# A nanobody against RsfS, substitution by substitution

A tyrosine on one helix of the ribosomal silencing factor RsfS from Ichthyocystis lay at the heart of this site, with a second tyrosine beside it and tryptophans nearby. The binder was a nanobody, and a script chose its substitutions. Structures and effects on binding were all computational predictions, with nothing measured.

Target: MDDLLHQLIINTLETHKAQDVVFLDTSSFSTIFDSMIVASVGNPRHVQALGRYLVEALRKDKYQIVGVEGEGDGNWILIDAGVTIIHIMLTEVREYYAIEELWNKSPGSSRK

Starting nanobody: EVQLVESGGGLVQAGGSLRLSCVASGITFPMLAGAWYRQPPGNERDWVATIVPTITSYADSVKGRFTVSRDNAKNTLYLQMNSLEPEDTATYYCWDNGEKIWGQGTLVTVSS

Predicted complex (target, then binder):
Amino acid sequence: MDDLLHQLIINTLETHKAQDVVFLDTSSFSTIFDSMIVASVGNPRHVQALGRYLVEALRKDKYQIVGVEGEGDGNWILIDAGVTIIHIMLTEVREYYAIEELWNKSPGSSRK
Amino acid sequence: EVQLVESGGGLVQAGGSLRLSCVASGITFPMLAGAWYRQPPGNERDWVATIVPTITSYADSVKGRFTVSRDNAKNTLYLQMNSLEPEDTATYYCWDNGEKIWGQGTLVTVSS
């Protein structure tokens, strides 16, 4: 089940020209969701369009959408698909916040 | 120049509550990816809580007692600490993952 959802999300993002699509297993850090997918695009209208395409794809295949945030400004859209959280970000915004570092097991996270 | 300033620390009896604030100034983007750490006397700085959009996570020792939150209009990160124990005594630090900076710390002392 999770594999099909992840594949749908990744395929949709790649079909619509998202860049640097990254999958993160977050199950050891959260009891609410198991994974996070992060992708970048180059301009705010593309962020917004990609968000709409992904919501449409999820609905078409009958996946739950718990929520969507950030649609209006084109910097960072978050789509909560229950077991998976999707972040669609402008490249510069993704580089600034570096949220992968918070969930990656690398030393940038201050886990301990 | 970017600065984080923590406040709200103090002396409190075991079982009591405090709310810490961390105000960011000079930031270009909102403090959407932030964390709280604490350094007990004579010990290393330990992770307490992390907040990113829609996601919070907590160290096991504080889960259920502490709540991290954010007010973007005020560029402020909060840590609500309830049911405080002597082991919570520490200097509490705010971390902004975007700017990669620490605040100056605010001392919390929990007496038995």
């Amino acid at each position: 089940m999770d594999d099909l959802l992840h594949q749908l999300i990744i395929n949709t993002l790649e079909t619509h020209k998202a860049q640097d699509v990254v999958f993160l297993d977050t199950s050891s850090f959260s009891t609410i969701f198991d994974s996070m997918i992060v992708a970048s695009v180059g301009n705010p209208r593309h962020v917004q369009a990609l968000g709409r395409y992904l919501v449409e794809a999820l609905r078409k295949d009958k996946y739950q959408i718990v929520g969507v945030e950030g649609e209006g400004d084109g910097n960072w859209i978050l789509i909560d698909a229950g077991v998976t959280i999707i972040h669609i970000m402008l490249t510069e915004v993704r580089e600034y916040y570096a949220i992968e570092e918070l969930w990656n097991k690398s030393p940038g996270s201050s886990r301990k | 120049e970017v600065q984080l300033v923590e406040s709200g620390g103090g002396l409190v009896q075991a079982g009591g509550s405090l709310r810490l604030s961390c105000v960011a100034s000079g930031i270009t983007f909102p403090m959407l990816a932030g964390a709280w750490y604490r350094q007990p006397p004579g010990n290393e700085r330990d992770w307490v809580a992390t907040i990113v959009p829609t996601i919070t996570s907590y160290a096991d020792s504080v889960k259920g007692r502490f709540t991290v939150s954010r007010d973007n209009a005020k560029n402020t990160l909060y840590l609500q600490m309830n049911s405080l124990e002597p082991e919570d005594t520490a200097t509490y630090y705010c971390w902004d993952n975007g700017e990669k900076i620490w605040g100056q710390g605010t001392l919390v002392t929990v007496s038995s």

Numbering ran sequentially along each chain, without an antibody scheme. Each variant was built on, and compared with, the best design so far, called the working design.

## Val52Ser

For predicted binding, Val52Ser in CDR2 was harmful. Valine had packed against target Trp103, whereas the serine variant could not be docked reliably. A small, polar side chain probably suited this hydrophobic surface poorly.

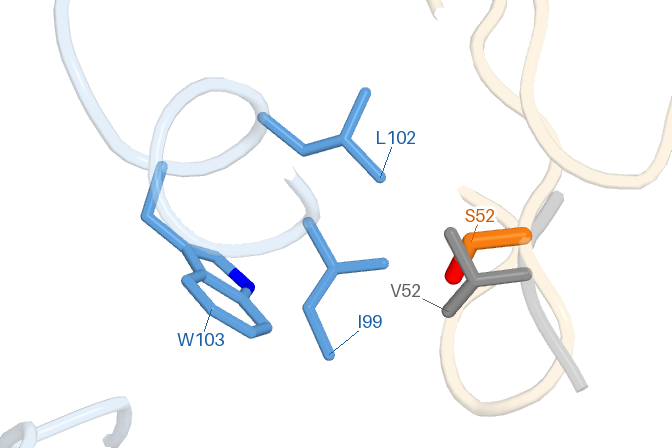
Val52Ser near target Ile99, Leu102 and Trp103, with the old side chain gray, the new one orange and target residues blue. In every panel, a dashed line is a polar contact in that particular model; the description keeps to bonds found in a majority of the models.

## Val52Ile

Relative to the working design, Val52Ile was predicted to bind better. Packing shifted from target Trp103 to Ile99, suggesting that the extra carbon reached further into the hydrophobic patch. Ile52 was carried forward.

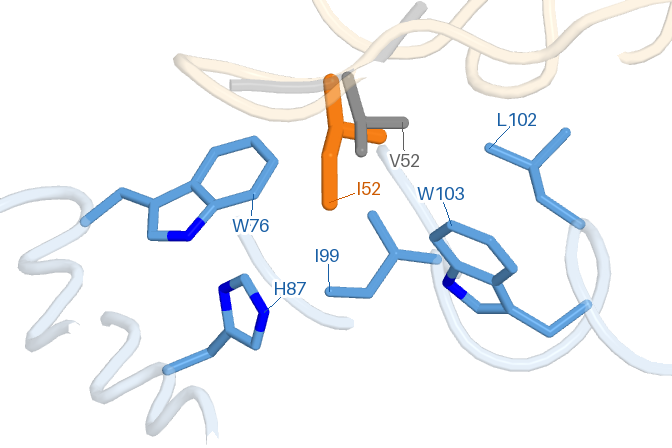
Val52Ile with target Trp76, Ile99, Leu102 and Trp103.

## Leu32Trp

Leu32Trp altered CDR1, and the modelled grip loosened greatly. Leucine had rested against target Trp76 and Tyr97. No dependable complex emerged with tryptophan, whose double ring was probably too large for that space.

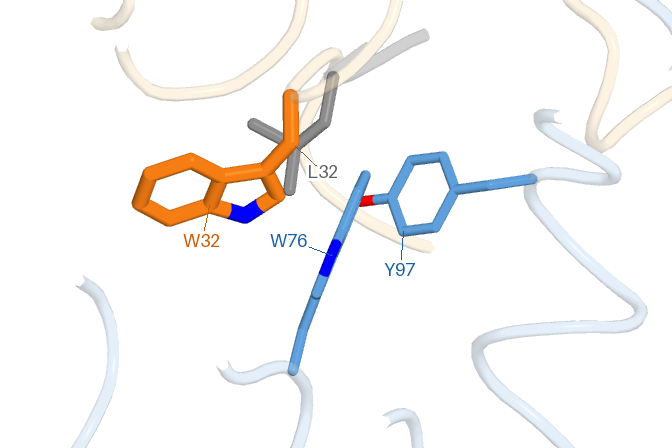
Leu32Trp with target Trp76 and Tyr97.

## Gly98Leu

Gly98Leu in CDR3 was very harmful to predicted binding. Glycine had only grazed target Tyr96 and Tyr97, and leucine left the placement uncertain. The loop may have needed glycine's small size or backbone freedom.

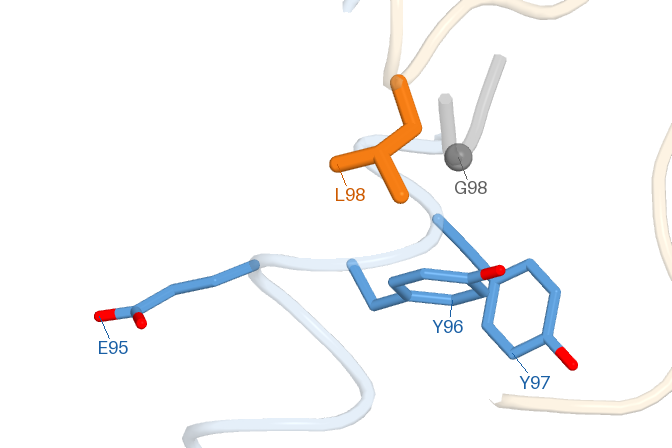
Gly98Leu with target Glu95, Tyr96 and Tyr97.

## Phe29Leu

Phe29Leu in CDR1 was expected to bind about as well as the working design. Phenylalanine had packed on target Tyr96 and Tyr97, while leucine kept only Tyr96. An aromatic ring appeared dispensable here.

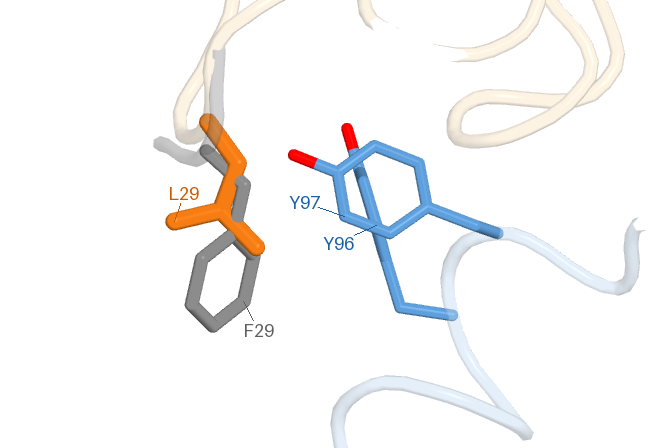
Phe29Leu with target Tyr96 and Tyr97.

## Glu99Ala

With Glu99Ala in CDR3, the computed grip stayed much as it was. Glutamate's hydrogen bond and packing with target Tyr96 dwindled to a faint touch, and binder Ile55 lost its packing on target Trp103. These contacts seemed to contribute little.

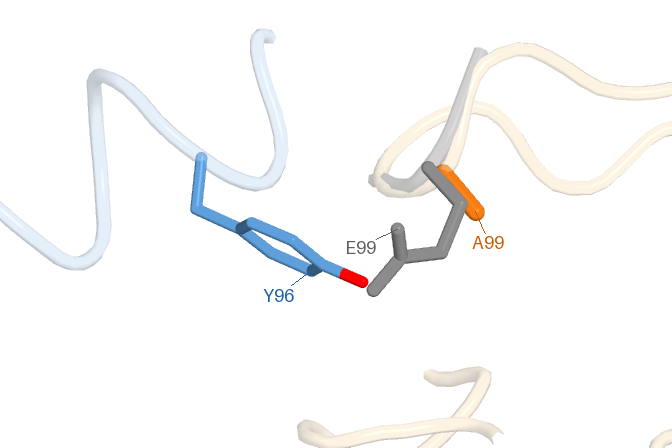
Glu99Ala with target Tyr96.

## Lys100Ile

Lys100Ile in CDR3 badly damaged predicted binding and left no convincing binding mode. Lysine had only brushed target Tyr96, Ala98 and Glu101 in the working design, although it formed a salt bridge with Glu101 in the starting complex. Losing a positive charge near that acid may have mattered.

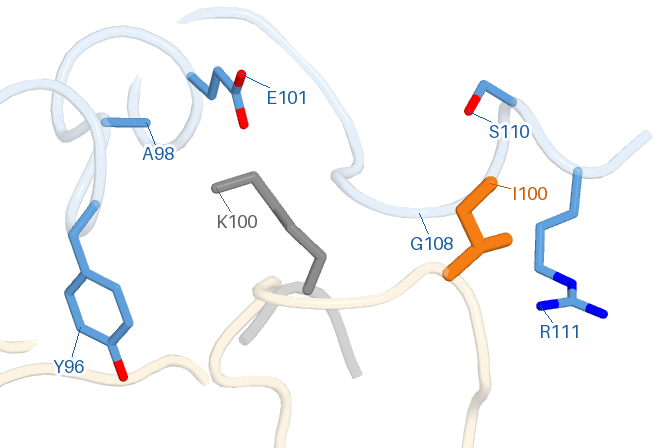
Lys100Ile laid onto the earlier design's pose, with target Tyr96, Ala98, Glu101 and Arg111.

## Gly98Asn

Gly98Asn was predicted to bind far worse than the working design. Glycine's light contact with target Tyr96 and Tyr97 again gave way to an unresolved complex. Since a polar side chain fared like leucine, room or loop shape was a likelier cause than polarity.

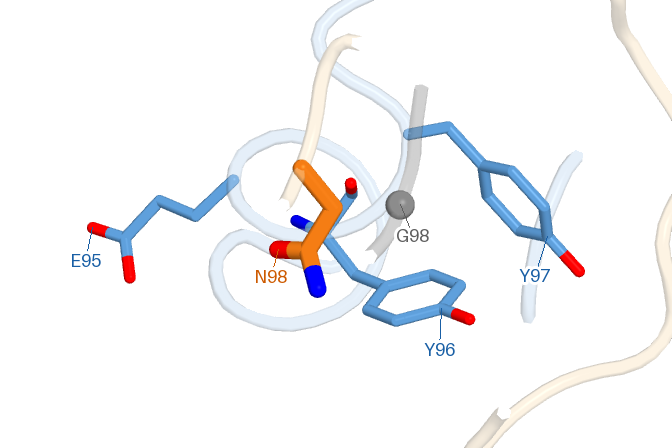
Gly98Asn with target Glu95, Tyr96 and Tyr97.

## Gly34Tyr

Gly34Tyr in CDR1 sharply loosened the modelled grip, and the nanobody had no trustworthy placement. Glycine had made no lasting target contact, so contacts did not explain the result. The ring may have crowded the nanobody's own structure.

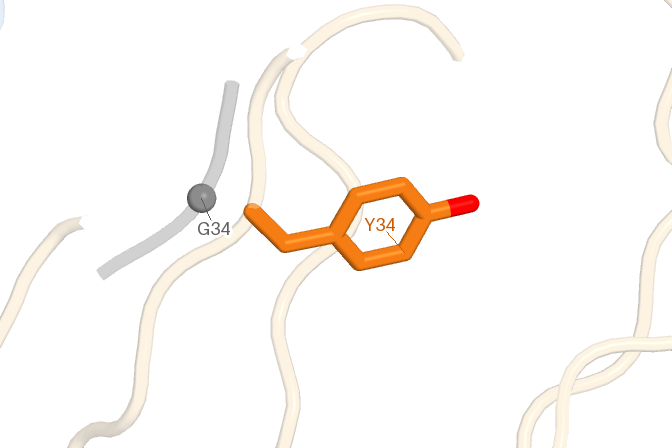
Gly34Tyr, with no target residue close enough to draw.

## Ile52Met

For predicted binding, Ile52Met was detrimental. Isoleucine had packed on target Ile99, but methionine yielded no reliable arrangement. Together with serine and valine, this suggested that the patch preferred a branched hydrophobic side chain to a polar or long, flexible one.

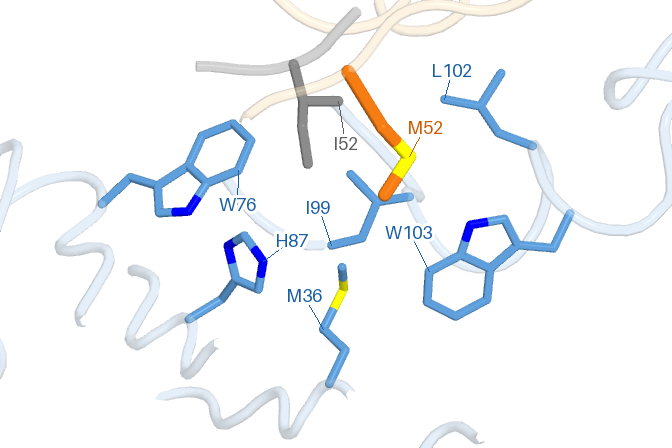
Ile52Met with target Met36, Trp76, Ile99, Leu102 and Trp103.

## Pro30Thr

Compared with the working design, Pro30Thr in CDR1 was expected to bind far worse, and its docking was uncertain. Proline's backbone had hydrogen-bonded to target Tyr97. Threonine has the same backbone carbonyl, so proline's rigidity may have been what held the loop in position.

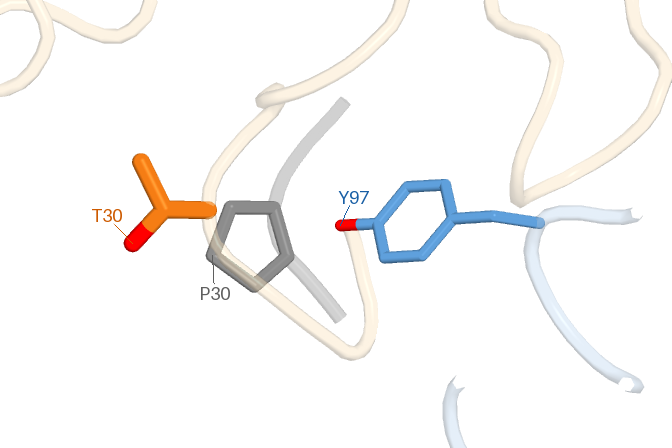
Pro30Thr with target Tyr97.

## Ile55Lys

Ile55Lys changed CDR2 and weakened the computed grip. Isoleucine had nestled against target Phe33, Ile85 and Trp103, while lysine gave no settled complex. Burying a charge among these hydrophobic residues was probably costly.

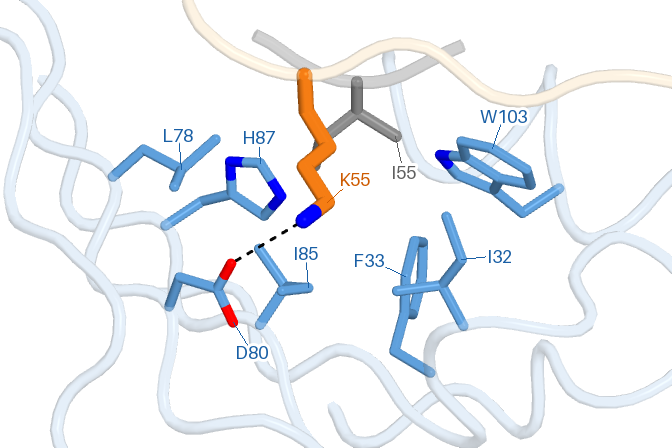
Ile55Lys with target Phe33, Leu78, Asp80, Ile85 and Trp103.

## Phe29Arg

Phe29Arg was beneficial for predicted binding. Arginine preserved phenylalanine's packing on target Tyr96 and Tyr97 and added a salt bridge to target Glu92. Leucine had been neutral here, so the charge pairing was the likely source of the gain. Arg29 joined Ile52 in the working design.

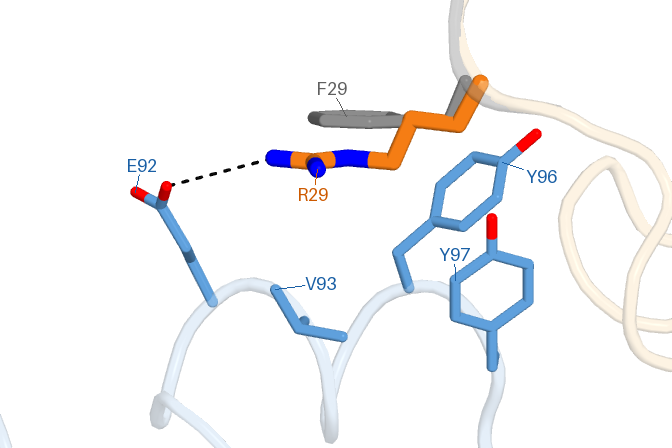
Phe29Arg with target Glu92, Val93, Tyr96 and Tyr97.

## Tyr58Phe and Gly98Tyr

The variant combining Tyr58Phe in CDR2 with Gly98Tyr was predicted to bind far worse, and could not be placed with confidence. Tyr58 had skimmed target Ser30, and Gly98 the paired tyrosines. Earlier results made position 98 the suspect, but the two effects were not separated.

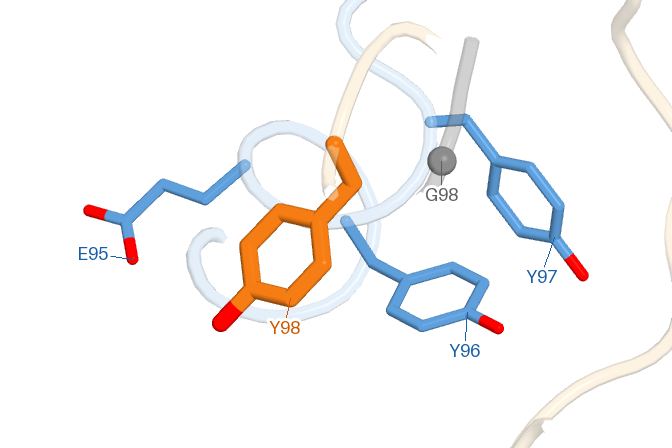
Gly98Tyr with target Glu95, Tyr96 and Tyr97.

## Ala33Pro and Ile52Thr

Ala33Pro in CDR1 came with Ile52Thr, and the modelled grip loosened greatly, leaving no clear binding mode. Ala33 had packed on target Tyr97, while Ile52 had by then only lightly touched the patch around target Ile99. Proline could have distorted the loop, or threonine could have been too polar.

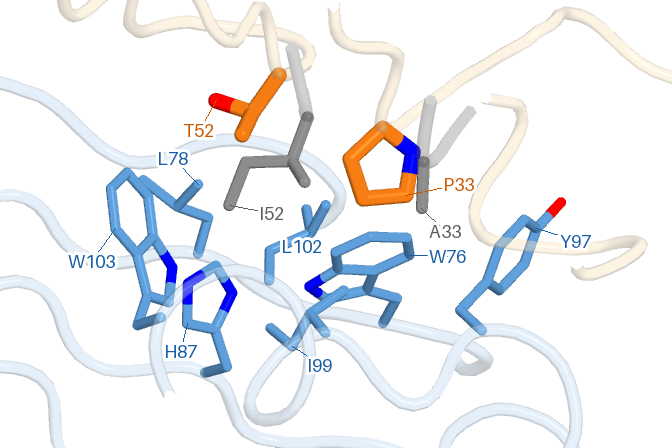
Ala33Pro and Ile52Thr with target Trp76, Tyr97, Ile99, Leu102 and Trp103.

## Thr54Ser and Glu99Arg

Thr54Ser in CDR2 together with Glu99Arg was harmful to predicted binding. Serine kept threonine's packing on target Glu69 and added Leu78, while arginine retained glutamate's hydrogen bond and packing with target Tyr96. Binder Ser57 gained a hydrogen bond to the backbone of target Phe29, but binder Arg29 lost its packing on target Tyr97. These mixed changes did not clearly explain the decline.

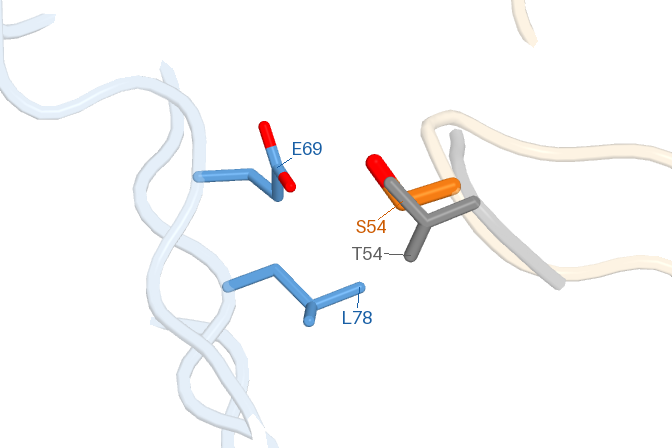
Thr54Ser with target Glu69 and Leu78.

## Gly34Ala

Gly34Ala was expected to bind much like the working design and was not adopted. Neither residue made steady target contact, though binder Trp95 gained packing on target Pro107. A methyl group apparently fitted where tyrosine had not.

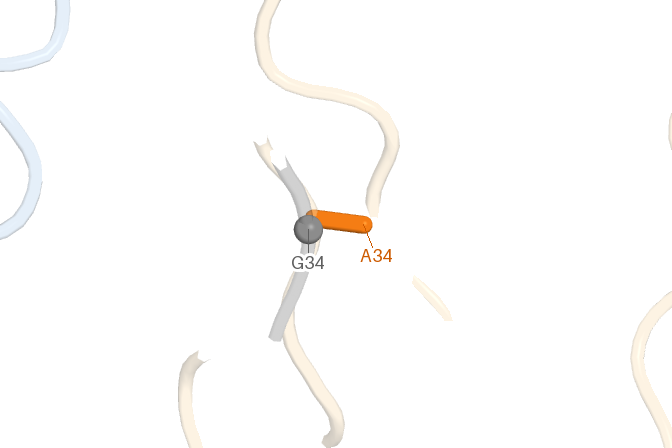
Gly34Ala, with no target residue near enough to show.

## Leu32Asn and Pro53Leu

The binder was altered by Leu32Asn and, in CDR2, Pro53Leu, and its predicted grip tightened greatly. Asn32 kept leucine's packing on target Trp76 and Tyr97 and added a hydrogen bond to Tyr97. Leu53 extended proline's packing on target Trp76 to Leu78, and binder Ile52 gained packing on target Leu102.

A compact amide plausibly suited the tyrosine's polar edge, and leucine the hydrophobic strand surface. Neither substitution was tried alone, so the credit belonged to the pair. Both were carried forward.

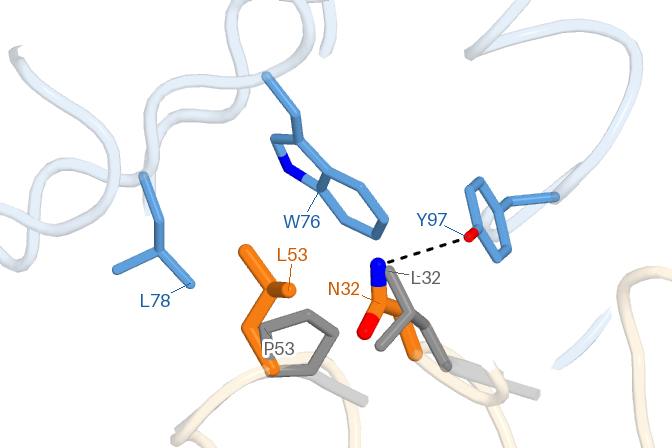
Leu32Asn and Pro53Leu with target Trp76, Leu78 and Tyr97.

## Gly34Ala with Asn32 and Leu53 in place

Tried on the updated working design, Gly34Ala was inconsequential for predicted binding. Alanine, like glycine, made no persistent contact with the target, and glycine stayed.

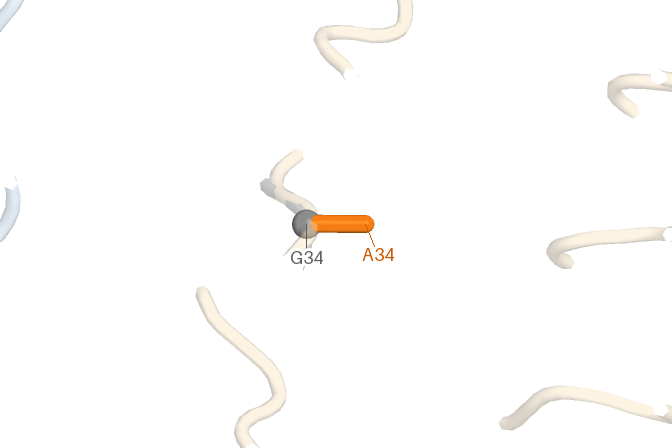
Gly34Ala, with no target residue within drawing range.

## The resulting design

The best design overall carried Phe29Arg, Leu32Asn, Val52Ile and Pro53Leu. It was predicted to bind far better than the starting nanobody, with a confidently modelled interface.

Final nanobody: EVQLVESGGGLVQAGGSLRLSCVASGITRPMNAGAWYRQPPGNERDWVATIILTITSYADSVKGRFTVSRDNAKNTLYLQMNSLEPEDTATYYCWDNGEKIWGQGTLVTVSS

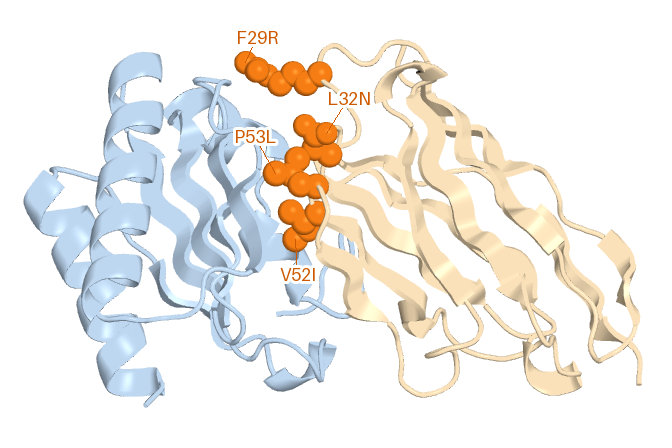
The whole final complex, with the target pale blue, the binder pale orange and side chains that differ from the start as orange spheres.

## What the predictions favored for RsfS

Around target Tyr96 and Tyr97, the predictions favored packing combined with polar contacts. Binder Arg29 lay against the rings and paired with target Glu92, while Pro30 and Asn32 hydrogen-bonded to Tyr97. In CDR3, binder Asn97, which was never varied, bonded to the backbone of target Tyr97 and Ala98, and Lys100 paired with target Glu101. Binder Glu99 appeared replaceable by alanine.

Across the hydrophobic surface, they favored branched aliphatic side chains in CDR2. Ile52 met target Trp76, Ile99, Leu102 and Trp103, and Ile55 met target Phe33, Leu78 and Ile85. Leu53, supported only in combination with Asn32, covered target Trp76 and Leu78.

The predictions argued against bulky rings at binder positions 32 and 34, serine or methionine at 52, lysine at 55, threonine at 30 and isoleucine at 100. They also favored leaving binder Gly98 alone, since every variant that gave it a side chain fared far worse.